The binder covered a mostly helical surface of the rRNA-processing protein UTP23 homolog from Onchocercidae, together with adjoining loops and a short stretch of strand. This surface mixed nonpolar side chains with charged and polar ones. The starting design was an 87-residue minibinder with two helices.

Target sequence: MKVKRYKRAKRIISIYRHNFNLEPPYQVLLDGTFAMAALQNKINLREQMPKYLNAEVDIRVTSCVLKELEKLGSALYGALHICRQFDVESCPHRPVRTAVECIKHMARRMKRRTTYFFATQDNELTEALKQIPGVPILFIKYNAILIDKPSEVTIQVNR

Starting binder: NKKDEEIKKELEELRELEEEMEKGFQEFMQQQQKEFQEDLKNNPGLSKKERKEMEKEFQEYLKEREKQFKRFLRRFIRGLLKQILNQ

All structures and effects reported here are predictions from a structural model, plausible but untested by experiment. Each mutant was made from, and compared with, the best design so far, called the template. Residues belong to the binder unless identified as the target's.

## Mutant 1

F28->Y/F69->D was predicted to bind more weakly than the starting design. The replacements added a hydroxyl in helix 1 and exchanged an aromatic ring for a negative charge in helix 2. Neither design could be placed reliably on the target, so contacts offered no explanation.

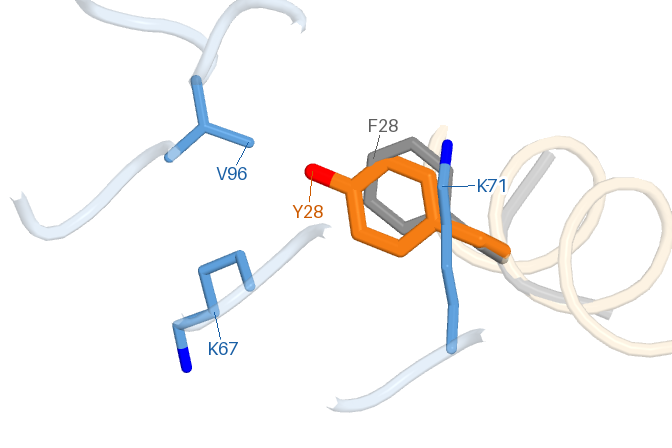
F28->Y near target K67, K71 and V96, with the old binder overlaid on the new pose, the old side chain gray, the new one orange and target residues blue. Here and below, any dashes link polar atoms that lie close in one sampled model; the discussion ignores those that don't recur across predictions.

## Mutant 2

With R65->W/G79->T, both in helix 2, predicted binding was also weaker. Both side chains grew and a positive charge was lost, but the binder's position remained uncertain and the cause unclear.

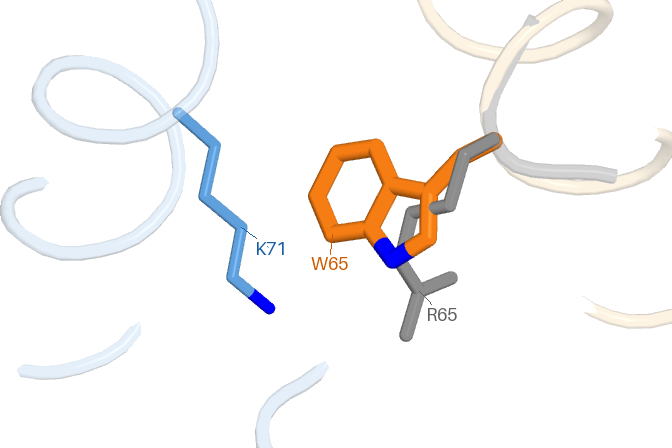
R65->W near target K71, with the old binder overlaid on the new pose.

## Mutant 3

The helix 1 pair E16->K/F28->Y was predicted to bind more tightly and became the template. The binder now took a defined position, with Y28 against target G73 and K16 making no lasting contact. Because Y28 had also appeared in mutant 1, the accompanying replacements presumably separated the two outcomes.

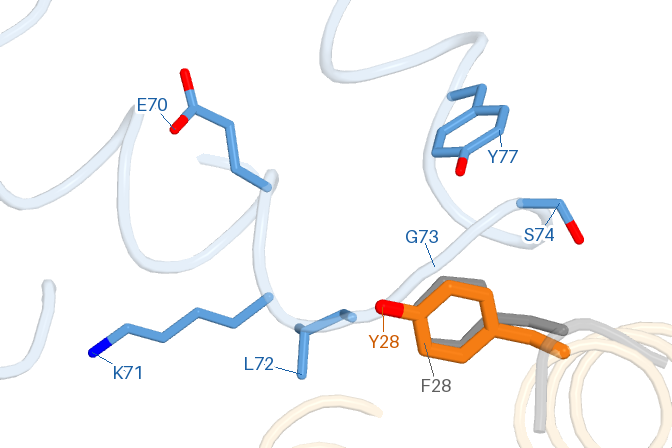
F28->Y beside target K71, L72, G73 and S74.

## Mutant 4

K82->H, in helix 2, tightened predicted binding and was kept. Histidine preserved lysine's hydrogen bond and packing with target N123 but gave up a salt bridge to target E127. Next to it, Q83 lost contact with target F139 and gained backbone-mediated hydrogen bonds with target I140 and K141. The shorter side chain may have let this end of the helix settle against the target strand.

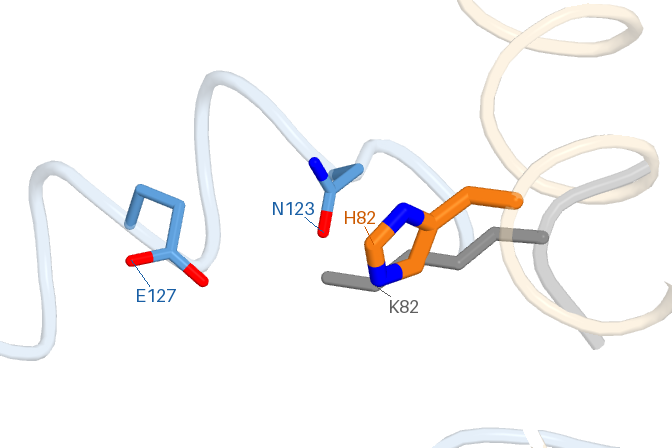
K82->H with target N123 and E127.

## Mutant 5

G24->A/Q83->L was predicted to bind more tightly, and both replacements were carried forward. In helix 1, G24 had only grazed target S74 and A75, whereas A24 made a backbone hydrogen bond to the first and packed against the second. L83 lost the hydrogen bond to target I140, kept the contacts with target K141 and added packing on target F139. Extra nonpolar contact at either site could explain the gain.

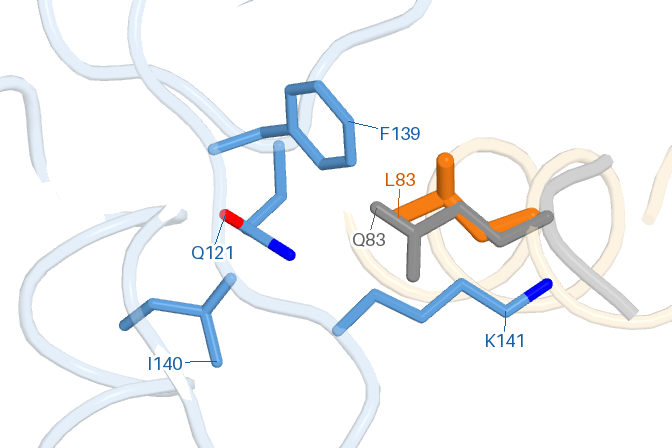
Q83->L with target Q121, F139, I140 and K141.

## Mutant 6

Q68->W/R75->Y, in helix 2, was predicted to bind far more weakly. Q68 had only brushed target K71 and L72, but R75 had formed salt bridges with target D31, E68 and D122. The mutant had no reliable placement, perhaps because neutral tyrosine could not complement this acidic cluster, although the bulky tryptophan may have contributed.

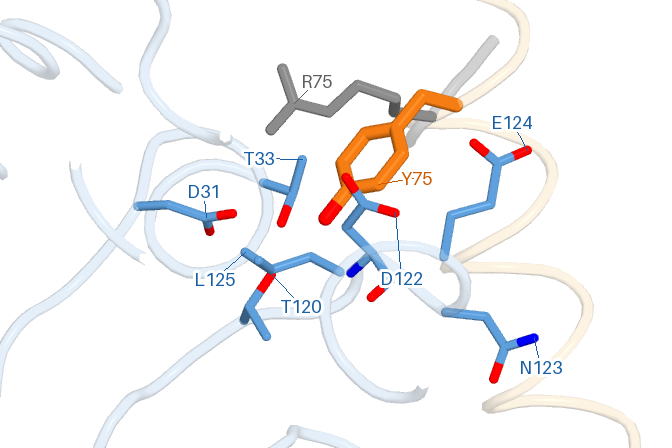
R75->Y near target D31, T33 and D122, with the mutant overlaid on the template's pose.

## Mutant 7

For F69->I/F72->L, predicted binding fell sharply. In helix 2, F69 had rested on target L72 and L76, while F72 had covered those two and target G32, T33 and L69. The mutant could not be positioned with confidence, suggesting that smaller aliphatic side chains filled this largely nonpolar patch poorly.

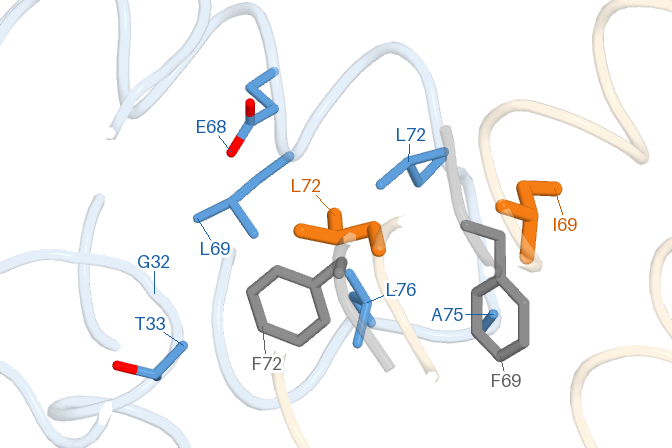
F69->I/F72->L with target G32, T33, L69, L72 and L76.

## Mutant 8

R74->H/L80->Y, in helix 2, was predicted to bind more weakly. H74 lost arginine's salt bridge to target E124. Position 80 traded packing on target Q121 for a hydrogen bond to target N41, and F69 lost contact with target L72. The new bond apparently did not offset these losses.

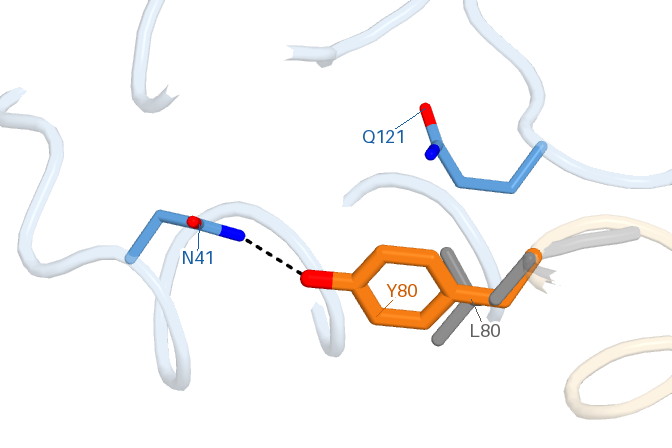
L80->Y with target N41 and Q121.

## Mutant 9

F69->L/L80->Y gave much weaker predicted binding. L69 still touched target L72 but no longer target L76, while Y80 left target Q121 for target A37 and N41. Elsewhere, F25 lost target L72, although L17, M21 and R75 gained contacts. The larger drop than in mutant 8, which shared Y80, hinted that the ring at position 69 mattered.

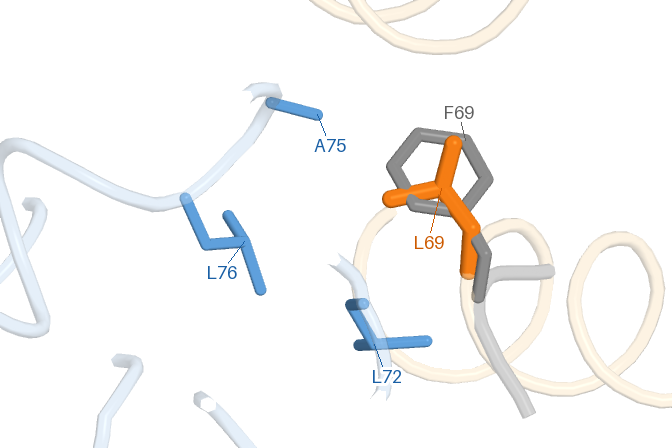
F69->L with target L72, A75 and L76.

## Mutant 10

F72->Q/R75->F was predicted to bind far more weakly, with no well-defined complex. It put a polar amide where a ring had met the target's leucines, and a nonpolar ring where arginine had met its acids. Either mismatch could have been responsible.

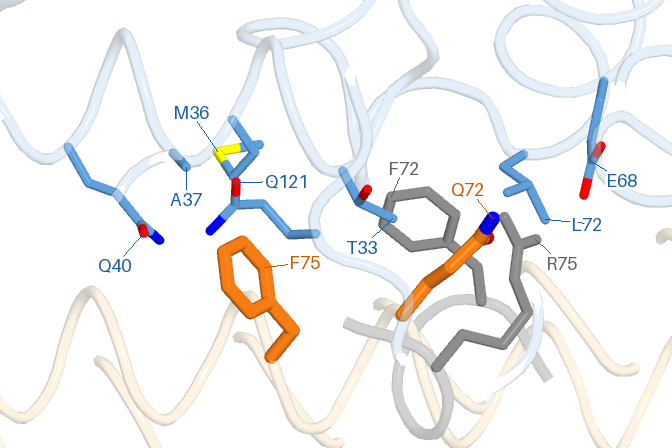
F72->Q/R75->F near target T33, M36, E68 and L72.

## Mutant 11

After R75->H/I84->D, modelled binding was much weaker and the binder's position uncertain. Histidine, shorter and mostly neutral, was unlikely to reproduce arginine's salt bridges. I84, in helix 2, had made no stable target contact, but an effect of the new aspartate could not be excluded.

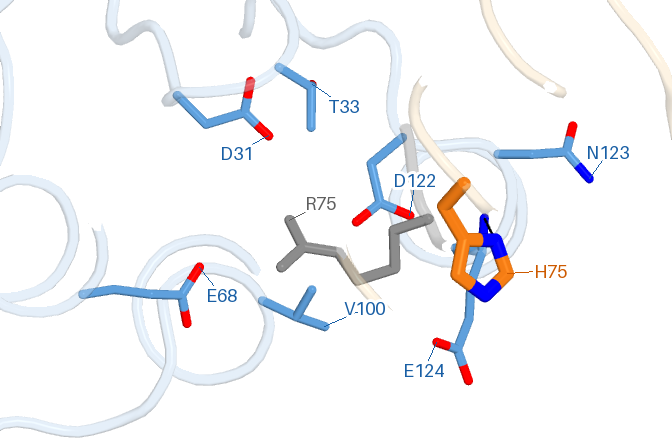
R75->H with target D31, E68, V100 and D122.

## Mutant 12

R75->L/H82->A was likewise predicted to bind far more weakly. It removed both the charge facing the acidic cluster and the side chain that met target N123. No dependable arrangement emerged, and the two losses could not be separated.

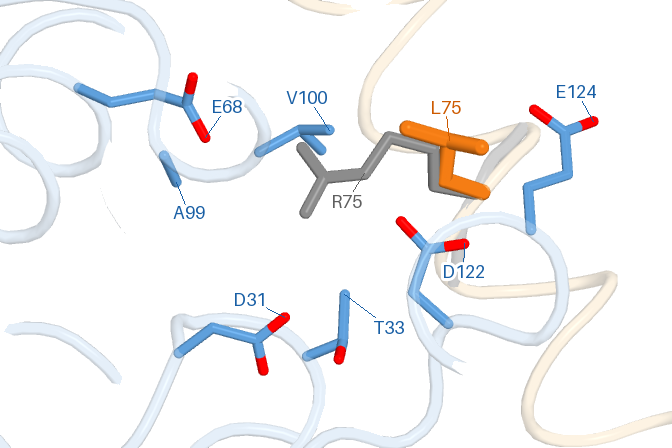
R75->L near target D31, E68 and D122, with the mutant overlaid on the template's pose.

## Mutant 13

On its own, F72->L greatly weakened predicted binding and left the binder without a reliable placement. This replacement was thus sufficient for a loss like that of mutant 7. Hydrophobicity alone seemed inadequate, and a broad ring was probably needed to reach from target G32 and T33 to the target's leucines.

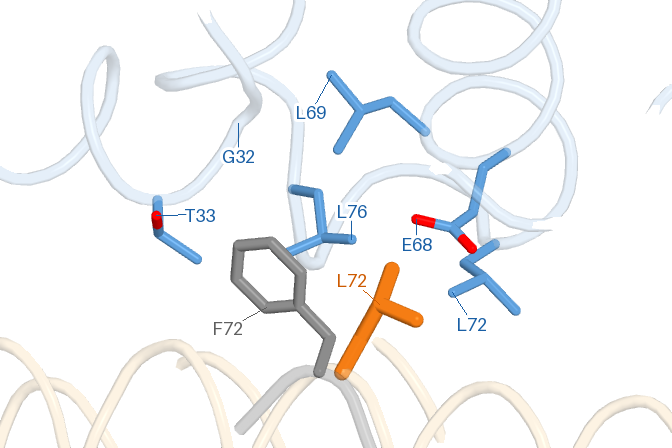
F72->L with target G32, T33, L69, L72 and L76.

## Mutant 14

F72->Y/R75->I was predicted to bind more weakly. Y72 kept phenylalanine's packing partners and added a hydrogen bond to target E68, while I75 touched target T33 and D122 without salt bridges. The binder shifted, and helix 1 lost contacts with target M36 and Q40 as Y28 gained target K71 and L72. The tyrosine hydroxyl may have partly compensated for arginine, since the drop was milder than in the other R75 mutants.

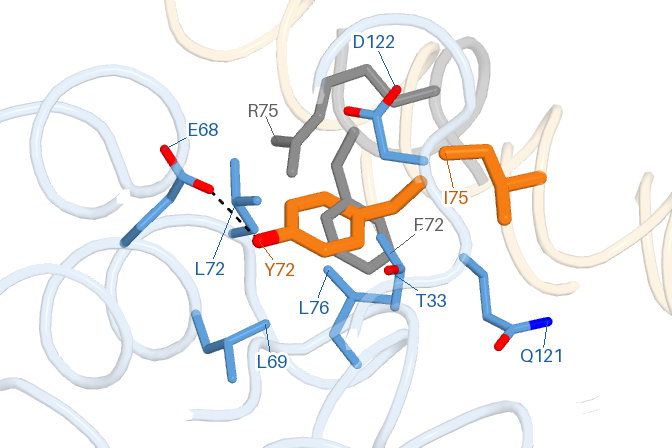
F72->Y/R75->I with target T33, E68, L72 and D122.

## Mutant 15

M54->H/Q68->V, in helix 2, was predicted to bind more tightly and became the template. V68 packed against target K71 and L72, which glutamine had scarcely reached, while position 54 had no steady contact before or after. A compact nonpolar side chain at the edge of the leucine patch was the likelier cause, though it was not tested alone.

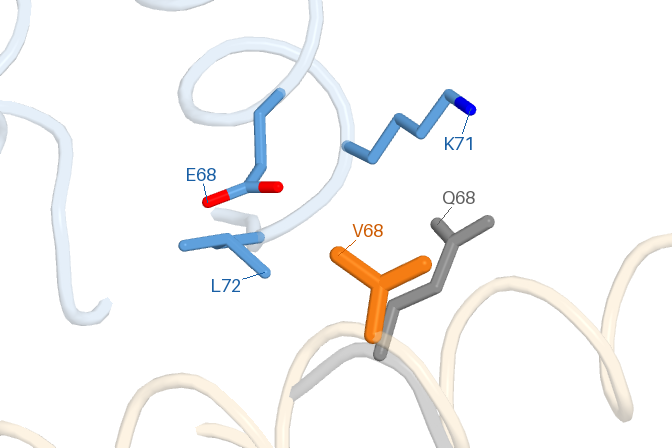
Q68->V with target E68, K71 and L72.

## Mutant 16

L81->E left predicted binding about the same and was not kept. Neither side chain at this helix 2 position engaged the target steadily, which probably explained the tolerance, although F72 lost its contact with target L69.

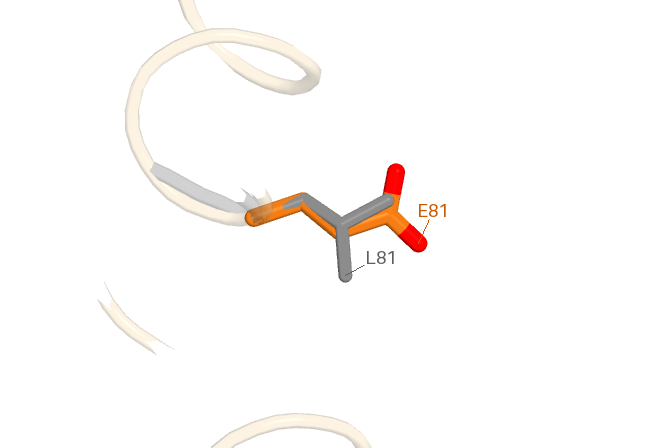
L81->E, with no target residue near enough to be drawn.

## Mutant 17

With A24->I/F76->K, the binder was predicted to bind far more weakly and had no settled position on the target. In the template, A24 had lain against target A75, and F76, in helix 2, had covered target T33, M36 and A37. A charged lysine probably suited that largely nonpolar surface poorly, and the bulkier isoleucine may have crowded target A75, but neither replacement was tested alone.

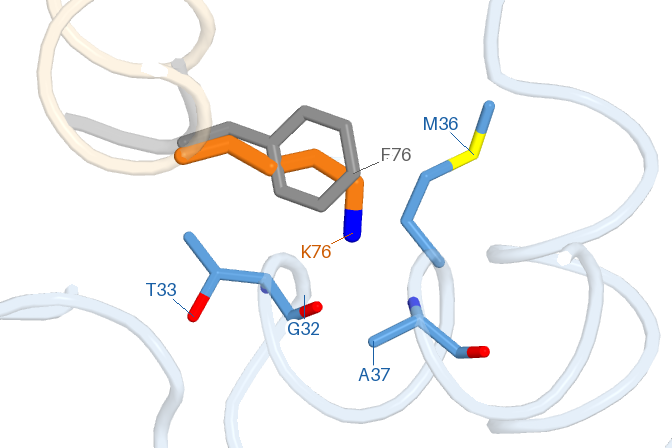
F76->K near target G32, T33, M36 and A37, with the mutant overlaid on the template's pose.

## Mutant 18

E10->D/E53->Q was predicted to bind about as tightly as the template, which was retained. Shortening an acid in helix 1 and neutralizing one in helix 2 altered positions that made no persistent target contact in either design.

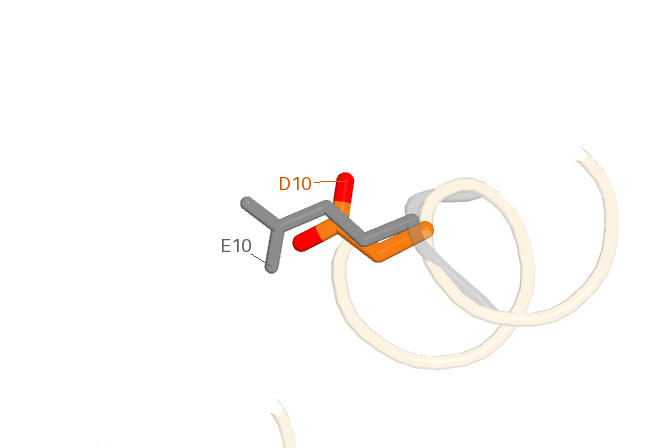
E10->D, with no target residue close enough to show.

## The final design and the target's preferences

Mutant 15 was the best design overall and was predicted to bind far more tightly than the start, with a confidently modelled interface. It carried E16->K/G24->A/F28->Y/M54->H/Q68->V/K82->H/Q83->L.

Final binder: NKKDEEIKKELEELRKLEEEMEKAFQEYMQQQQKEFQEDLKNNPGLSKKERKEHEKEFQEYLKEREKVFKRFLRRFIRGLLHLILNQ

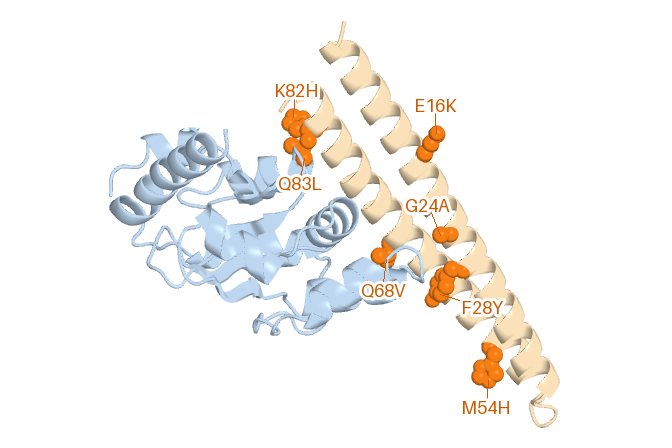
The final complex, with the target pale blue, the binder pale orange and side chains that differ from the start as orange spheres.

The predictions favored an interface centered on helix 2, with an aromatic ring at position 72 over target G32, T33, L69, L72 and L76, and arginine at 75 facing target D31, E68 and D122. Phenylalanines at 69 and 76 extended the nonpolar core. Of these core positions, only 72 was tested alone.

Around the core, the favored design had small nonpolar side chains at 24 and 68, tyrosine at 28 against target G73, histidine at 82 bonded to target N123, and leucine at 83 on target F139. L17, M21, F25, R65 and L80 added packing, and R78 paired with target E124. The predictions argued against exchanging the core rings for aliphatic, polar or charged side chains, removing the charge at 75 and, less certainly, placing tyrosine at 80.